The target is the bacterial ribonuclease VapC.

Target sequence: MRAYLDSDILIWHLRGEIRALDFIRSLQDSHAYALWIGALQRAEIIFFMRPSEEADTLLFLSEFKTAPVDQVIVDEAGSLYRRWRPSHGIDINDAILAATVMRTGGTLFTLNSKHYPMPGIVVKKAW

Starting binder sequence: RLKSLLLLSALLLIARKVFGDSKDEKDRKLYKKIRRYIYSAIDSGDTVNTDEVYKYVSKFLNQYGPHNGSGGSDFFKILRRFFKDADDDDDDDK

Folding the sequences together gives this model.
Amino acid sequence: MRAYLDSDILIWHLRGEIRALDFIRSLQDSHAYALWIGALQRAEIIFFMRPSEEADTLLFLSEFKTAPVDQVIVDEAGSLYRRWRPSHGIDINDAILAATVMRTGGTLFTLNSKHYPMPGIVVKKAW
Amino acid sequence: RLKSLLLLSALLLIARKVFGDSKDEKDRKLYKKIRRYIYSAIDSGDTVNTDEVYKYVSKFLNQYGPHNGSGGSDFFKILRRFFKDADDDDDDDK
């Protein structure tokens, strides 16, 4: 089964938060999940890493497969964004991740489950 | 079993924070040695004791979290245990 990790979990891990390390390790040790990240969630890390951090950051990210974003995912995400932004304040990255998970199946783990009200997505709060 | 990149990346993150960002050149040189050792172990396929690594990483992160930049003593002991058999290298930059 795919476990999609929202970027907030990854960012807290890169900041040294033990709860993030414990959570990711628990997913690995369960052997129930393949670790995945959305393309834009990867971009949130890649765009802002310092050159001195690049190799170490890429080493960490190598634990995750990255799901591509194509036109079908973008069009579906646009529909989700228009539907849910007024009531829940979701952003474009949230919508694209949600559409990705809906298309591939799996479980979405996040610290902010309120941004994923869509029916048809299994969302769990990481901690 | 562990060749888990998660625990090795956590160890690198701690080493960078404690030694790699230091203004002291000796600390930055130590960080480079630690980093080189870890990547060499990854490339050679050497196993790392996962329970030992996890124990010390979690202890350090619990005590010194994201907001604490000054807790080097116990971390240094952890790093010495991992690099005890690493060549005590007299290879100063020339």
């Amino acid at each position: 089964m795919r476990a999609y990790l929202d970027s907030d979990i990854l960012i807290w891990h890169l900041r040294g938060e033990i709860r993030a390390l414990d959570f990711i390790r628990s997913l690995q040790d369960s052997h129930a999940y393949a670790l995945w990240i959305g393309a834009l969630q990867r971009a949130e890390i890649i765009f802002f890493m310092r050159p001195s951090e690049e190799a170490d950051t890429l080493l960490f990210l190598s634990e995750f497969k990255t799901a591509p974003v194509d036109q079908v995912i973008v069009d579906e995400a646009g529909s989700l964004y228009r539907r849910w932004r007024p009531s829940h304040g979701i952003d474009i990255n949230d919508a694209i991740l949600a559409a990705t998970v809906m298309r591939t199946g799996g479980t979405l783990f996040t610290l902010n489950s309120k941004h994923y009200p869509m029916p048809g997505i299994v969302v769990k709060k990481a901690w | 079993r562990l060749k888990s990149l998660l625990l090795l990346s956590a160890l690198l993150l701690i080493a960078r924070k404690v030694f790699g960002d230091s203004k002291d050149e000796k600390d930055r040189k130590l960080y480079k040695k630690i980093r080189r050792y870890i990547y060499s172990a990854i490339d050679s396929g050497d196993t790392v004791n996962t329970d030992e690594v996890y124990k010390y990483v979690s202890k350090f992160l619990n005590q010194y979290g994201p907001h604490n930049g000054s807790g080097g003593s116990d971390f240094f002991k952890i790093l010495r245990r991992f690099f005890k058999d690493a060549d005590d290298d007299d290879d100063d930059d020339k």

Every structure and outcome here is a model's prediction about the interface, and none was measured in a laboratory.

What happens when the starting binder, the first parent, receives p.Leu7Ser/p.Leu12Arg? Both leucines lie in helix 1, and neither has known contacts because the model cannot place this parent reliably. The variant ranks lower and is also unplaced, leaving no interface to explain the result.

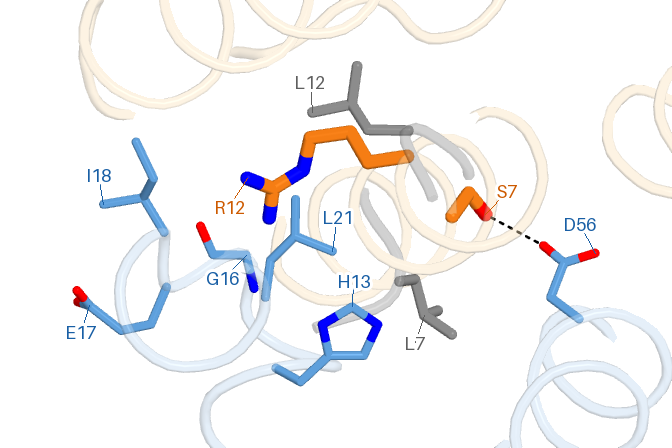
Binder p.Leu7Ser/p.Leu12Arg near target His13, Ile18, Leu21 and Asp56, with the old binder laid onto the new pose, old side chains gray, new ones orange and target residues blue. These views use one predicted model apiece and draw its polar contacts as dashes; only those that persist from model to model count as bonds in the text.

How does p.Leu6Asp/p.Leu61Arg fare, putting charges in place of leucines in helices 1 and 3? Neither leucine has an established partner. The variant is inferior by the score. Its position remains uncertain, so neither charge can be singled out.

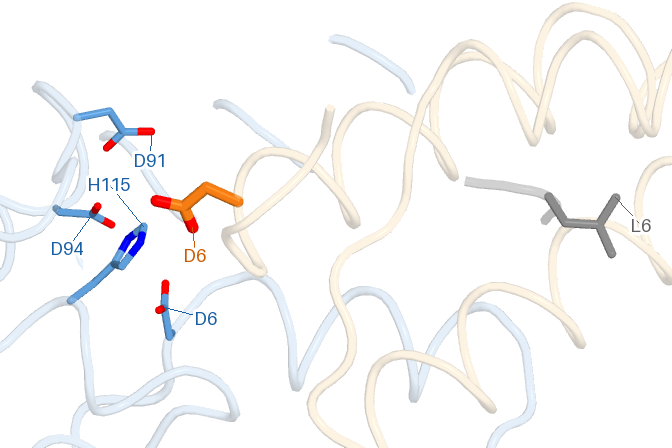
Binder p.Leu6Asp near target Asp6, Asp91, Asp94 and His115, with the old binder laid onto the new pose.

What about smaller side chains, as in p.Leu6Thr/p.Tyr54Ala? The old residues, in helices 1 and 3, again have no dependable contacts. This trial ranks below the parent, and no trustworthy binding mode emerges to show why.

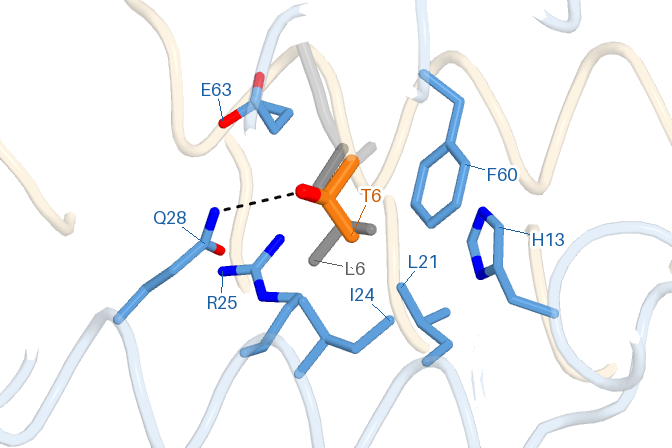
Binder p.Leu6Thr with target His13, Leu21, Ile24, Phe60 and Glu63.

Suppose two ring-bearing residues come in through p.Arg16His/p.Tyr54Trp: what follows? What the binder's Arg16 in helix 1 and Tyr54 in helix 3 touch is unknown. The score finds the variant inferior, and the model still cannot settle on a placement.

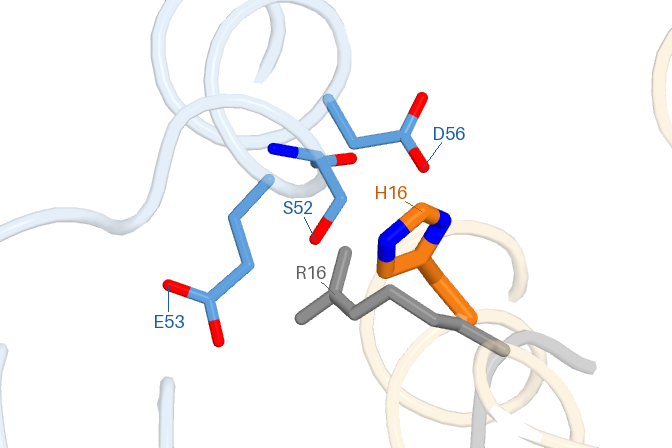
Binder p.Arg16His with target Ser52, Glu53 and Asp56.

Where does p.Leu7Tyr/p.Tyr54Leu rank, with helix 1 gaining a tyrosine and helix 3 losing one? Neither old residue has a defined partner. It ranks lower and stays unplaced. Alanine, tryptophan and leucine at binder position 54 have each accompanied a decline, though always alongside another substitution.

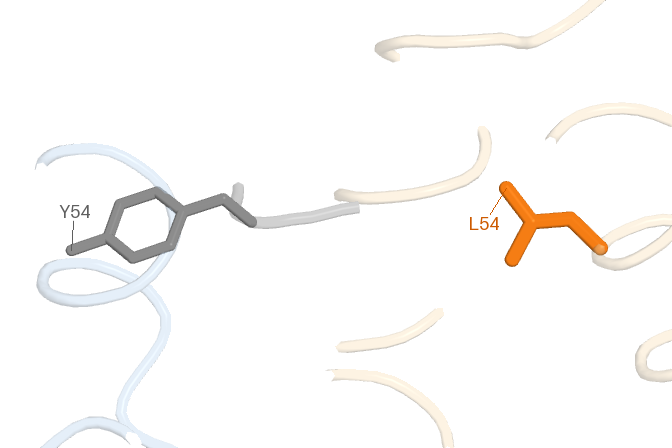
Binder p.Tyr54Leu, with the old binder laid onto the new pose and no target residue near enough to draw.

What comes of p.Leu12Val/p.Ser58Gln, which shortens a side chain in helix 1 and lengthens one in helix 3? No contacts can be assigned to the old pair. The variant is about level with the parent, which is retained. The model does place it, with binder Val12 against target Asp56 and binder Gln58 making no consistent contact, but a defined pose alone evidently need not raise the rank.

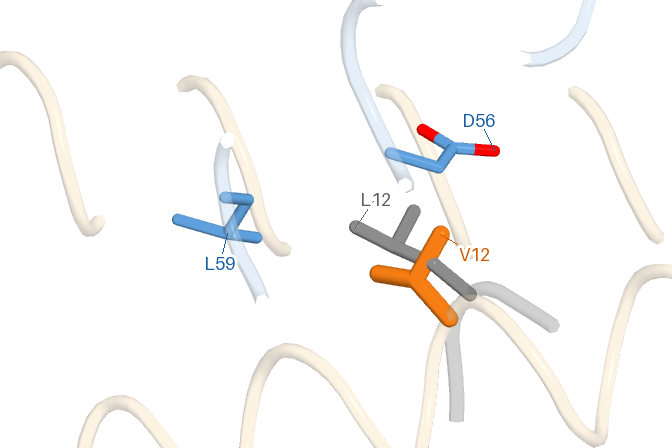
Binder p.Leu12Val with target Asp56 and Leu59.

How does the parent respond to p.Leu6Phe/p.Lys77His, in helices 1 and 4? As before, the old residues have no reliable contacts. The variant is superior by the score and becomes the parent. Binder Phe6 nestles among target His13, Leu21, Ile24, Arg25, Gln28, Phe60 and Glu63, and its backbone hydrogen-bonds to Glu63. Binder His77 has no lasting partner. A broad, nonpolar ring plausibly fills this partly hydrophobic pocket better than leucine, making Phe6 the likelier cause, although the substitutions were not separated.

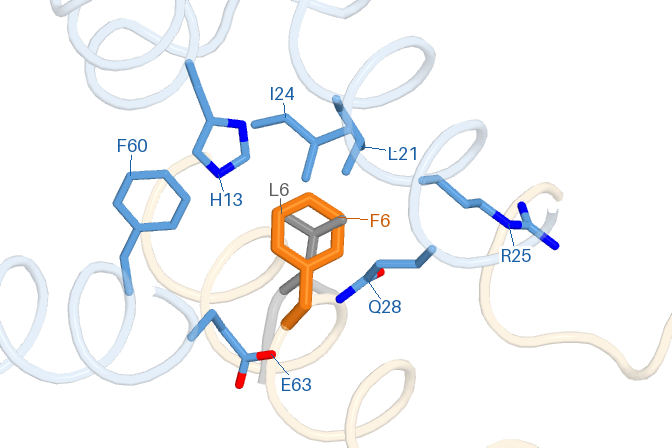
Binder p.Leu6Phe with target His13, Leu21, Ile24, Arg25, Gln28, Phe60 and Glu63.

What does p.Leu13Ile/p.Arg81Tyr do? Binder Leu13 in helix 1 touches target Leu14, while binder Arg81 in helix 4 forms a salt bridge with target Asp22. The variant ranks higher, and both substitutions carry forward. Ile13 keeps the Leu14 contact and adds target His13, while Tyr81 hydrogen-bonds to Asp22 and rests against target Arg25.

Helix 4 also rearranges its contacts. Binder Asp74 and His77 meet target Ile18, and His77 hydrogen-bonds to Asp22, while binder Ile78 and Phe82 lose target Ile18 and Leu21, respectively. Tyrosine may suit this spot because it can pair with the acid without bringing a positive charge near Arg25, but either substitution could account for the gain.

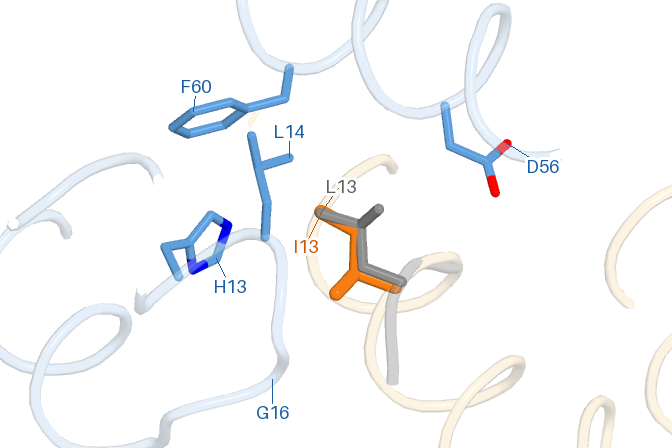
Binder p.Leu13Ile with target His13, Leu14, Gly16, Asp56 and Phe60.

What is the effect of p.Phe6Tyr/p.Arg16Ala, both in helix 1? Binder Phe6 occupies the pocket around target Leu21 and Phe60, and binder Arg16 forms a salt bridge with target Asp56. The variant ranks far lower and can no longer be placed with confidence. Tyrosine's hydroxyl may be hard to accommodate in the pocket, and alanine cannot pair with an acid. Either could be responsible.

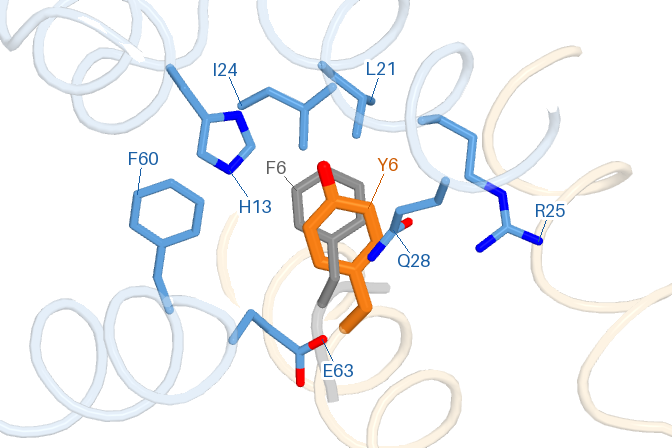
Binder p.Phe6Tyr with target His13, Leu21, Ile24, Phe60 and Glu63, the variant laid onto the parent's pose.

And if the pocket residue is left alone, how does p.Arg16Tyr/p.Arg35Asn compare? These binder arginines, in helices 1 and 2, both form salt bridges with target Asp56. The result is greatly inferior by the score, and the pose becomes unreliable. Both replacements can make hydrogen bonds but neither is charged, suggesting that Asp56 needs at least one positive partner.

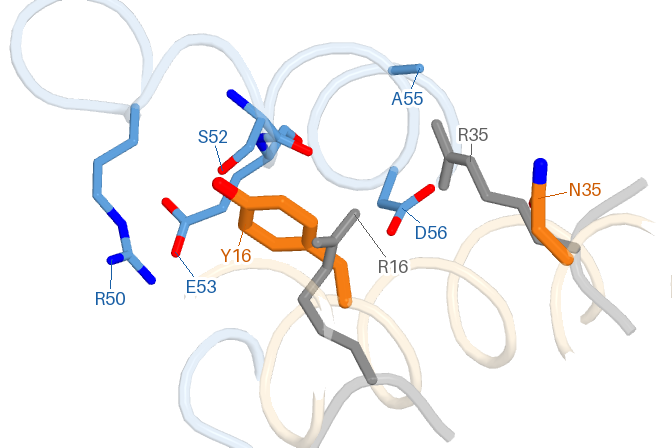
Binder p.Arg16Tyr/p.Arg35Asn with target Arg50, Glu53 and Asp56, the variant laid onto the parent's pose.

What should we expect from p.Phe6Leu/p.Asp74Asn? Binder Phe6 sits in its pocket, and binder Asp74 in helix 4 touches target Ile18. This trial falls far below the parent, with no dependable placement. Leucine is the residue that the unplaced starting binder had at position 6, so losing the ring is the natural suspect, though this trial alone cannot clear Asn74.

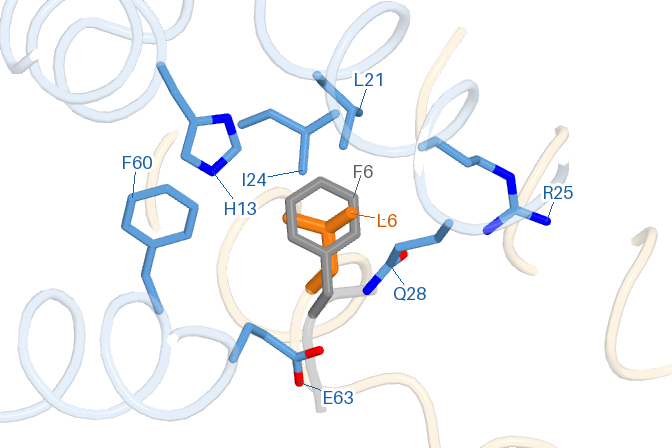
Binder p.Phe6Leu with target His13, Leu21, Ile24, Phe60 and Glu63.

How about p.Asp51Arg/p.Asp74Asn/p.Phe76Arg? Binder Asp51 in helix 3 and Phe76 in helix 4 have no regular contact with the target, and Asp74 touches target Ile18. The variant ranks far higher and takes over as parent. Asn74 stays against Ile18, and neither arginine finds a steady partner. Elsewhere, binder Ser4 gains a hydrogen bond to target Glu63, binder Leu12 meets target Asp56, and binder Ile13 reaches target Phe60. Binder Lys3 no longer lies near the like-charged target Arg25.

The substituted residues' own contacts do not explain so large a gain, which may involve the fold or the more positive overall charge. Asn74 is tolerated here, strengthening the case against p.Phe6Leu in the previous trial.

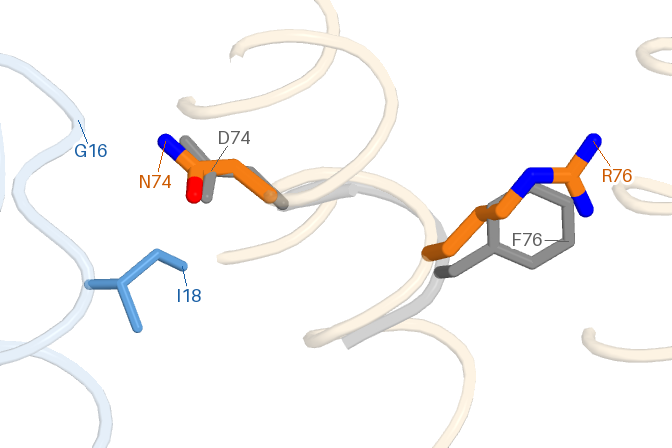
Binder p.Asp74Asn/p.Phe76Arg with target Gly16 and Ile18.

What happens to helix 1 with p.Leu7Phe/p.Ile13Glu/p.Arg16Phe? Binder Leu7 touches target Arg25, and binder Ile13 lies against target Leu14 and Phe60. Binder Arg16 bridges to target Asp56 and hydrogen-bonds to the backbone of target Ser52. By the score the variant is markedly inferior, and the model loses track of its position. Glutamate would bring a charge onto a hydrophobic patch, while phenylalanine can make neither of arginine's polar bonds. Both are plausible costs, and the share due to Phe7 is unknown.

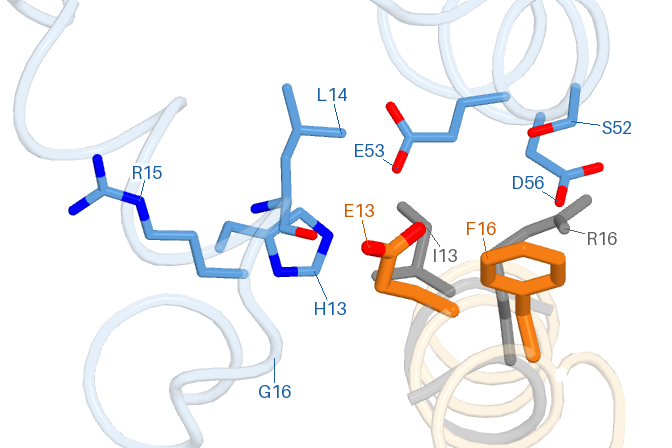
Binder p.Ile13Glu/p.Arg16Phe with target His13, Leu14, Ser52 and Asp56, the variant laid onto the parent's pose.

Where does p.Phe75Ile/p.Phe83Lys leave the design? Both phenylalanines are in helix 4, and neither touches the target consistently. The variant ranks higher and is the new parent. The replacements make no steady contact either. Binder Leu7 loses its contact with target Arg25, and binder Lys84 comes near that same positive residue. These shifts do not account for the gain, so an effect within the binder itself is one possibility.

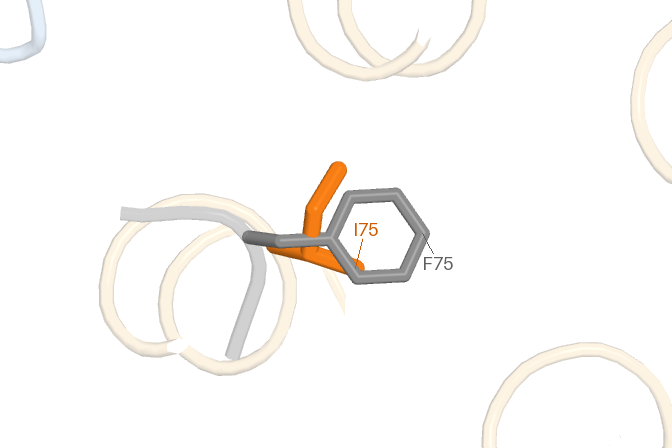
Binder p.Phe75Ile, with no target residue near enough to draw.

What does helix 1 make of p.Phe6Asn/p.Ile13Met? Binder Phe6 fills its pocket, and binder Ile13 touches target His13, Leu14 and Phe60. The rank drops sharply, and the binding mode becomes uncertain. Small, polar asparagine probably leaves the pocket poorly filled, consistent with the other replacements at position 6. Methionine remains hydrophobic, but its effect is not isolated.

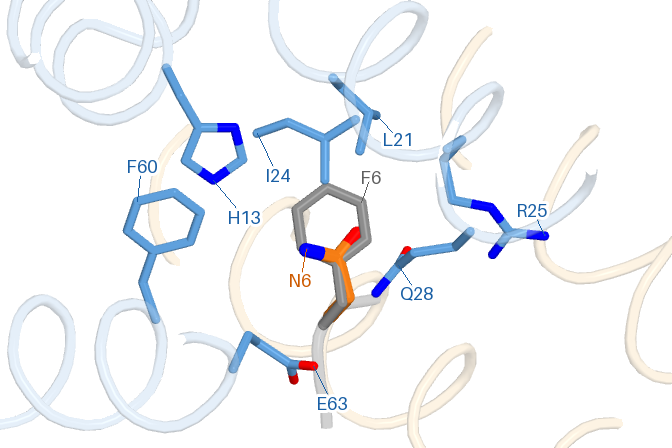
Binder p.Phe6Asn with target His13, Leu21, Ile24, Phe60 and Glu63.

How does p.Arg35Lys/p.Lys84Leu compare? Binder Arg35 in helix 2 forms a salt bridge with target Asp56, while binder Lys84 in helix 4 sits near the like charge of target Arg25. The variant is inferior by the score. Neither new residue holds a contact, and the binder also loses a hydrogen bond from Ser4 to target Gln28 and the contact of Leu12 with Asp56. Removing a possible repulsion is not enough here. Lysine keeps the charge at position 35 but may lack the reach and hydrogen-bonding geometry of arginine.

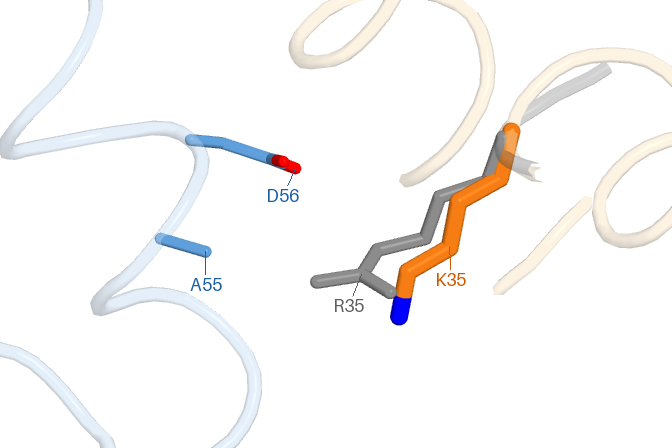
Binder p.Arg35Lys with target Ala55 and Asp56.

What results from p.Leu5Ala/p.Ile78Phe/p.Asp85Glu? Binder Leu5 in helix 1 leans on target Leu59, and its backbone hydrogen-bonds to target Glu63. In helix 4, binder Ile78 touches target Leu21, and binder Asp85 forms a salt bridge with target Arg25. This variant ranks much lower and has no reliable placement. Alanine gives up hydrophobic surface, phenylalanine may crowd Leu21, and glutamate may misplace the charge, but these explanations cannot be told apart.

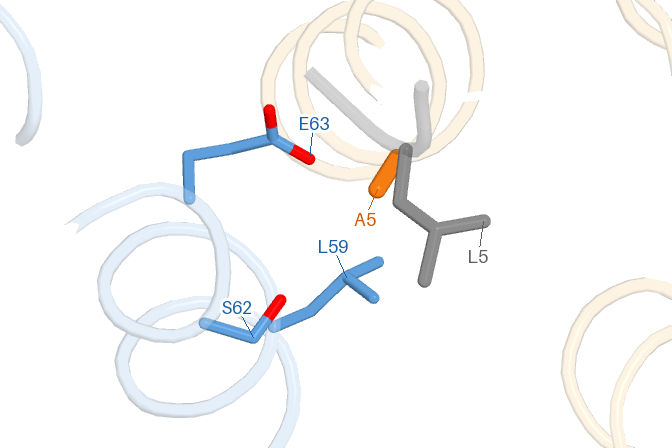
Binder p.Leu5Ala with target Leu59, Ser62 and Glu63.

The best design overall is therefore the parent that carries p.Leu6Phe/p.Leu13Ile/p.Asp51Arg/p.Asp74Asn/p.Phe75Ile/p.Phe76Arg/p.Lys77His/p.Arg81Tyr/p.Phe83Lys. It ranks far higher than the starting binder, and its interface is predicted with confidence.

Final binder sequence: RLKSLFLLSALLIIARKVFGDSKDEKDRKLYKKIRRYIYSAIDSGDTVNTREVYKYVSKFLNQYGPHNGSGGSNIRHILRYFKKDADDDDDDDK

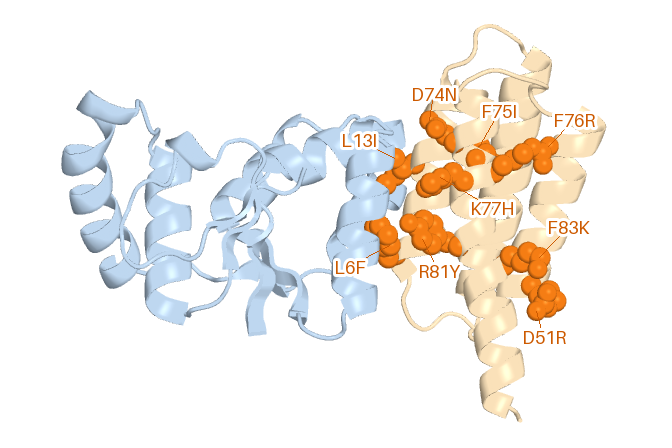
The whole final complex, with the target pale blue, the binder pale orange and side chains that differ from the start as orange spheres.

What, then, does this target want from a binder? The predictions favor phenylalanine at binder position 6, in the pocket lined by target His13, Leu21, Ile24 and Phe60. Around it they favor aliphatic side chains, with binder Ile13 against target Leu14 and Phe60, binder Leu5 and Ile42 against target Leu59, and binder Ile78 against target Leu21.

At target Asp56, they favor arginines at binder positions 16 and 35, supported by hydrogen bonds from binder Tyr31 and Tyr39. Along helix 4, the preferred design offers hydrogen-bonding rings, His77 and Tyr81, to target Asp22, and an acid, Asp85, to target Arg25. Binder Lys17 and Asp21 add salt bridges to target Glu53 and Arg50, respectively, though neither was varied.

The predictions argue against smaller or more polar residues at binder position 6, even tyrosine, against an acid at position 13, and against replacing either arginine at Asp56, even with lysine at position 35. Since every trial combined substitutions, these preferences are inferences. Positions outside the interface also deserve attention, because changing them can raise the computed rank.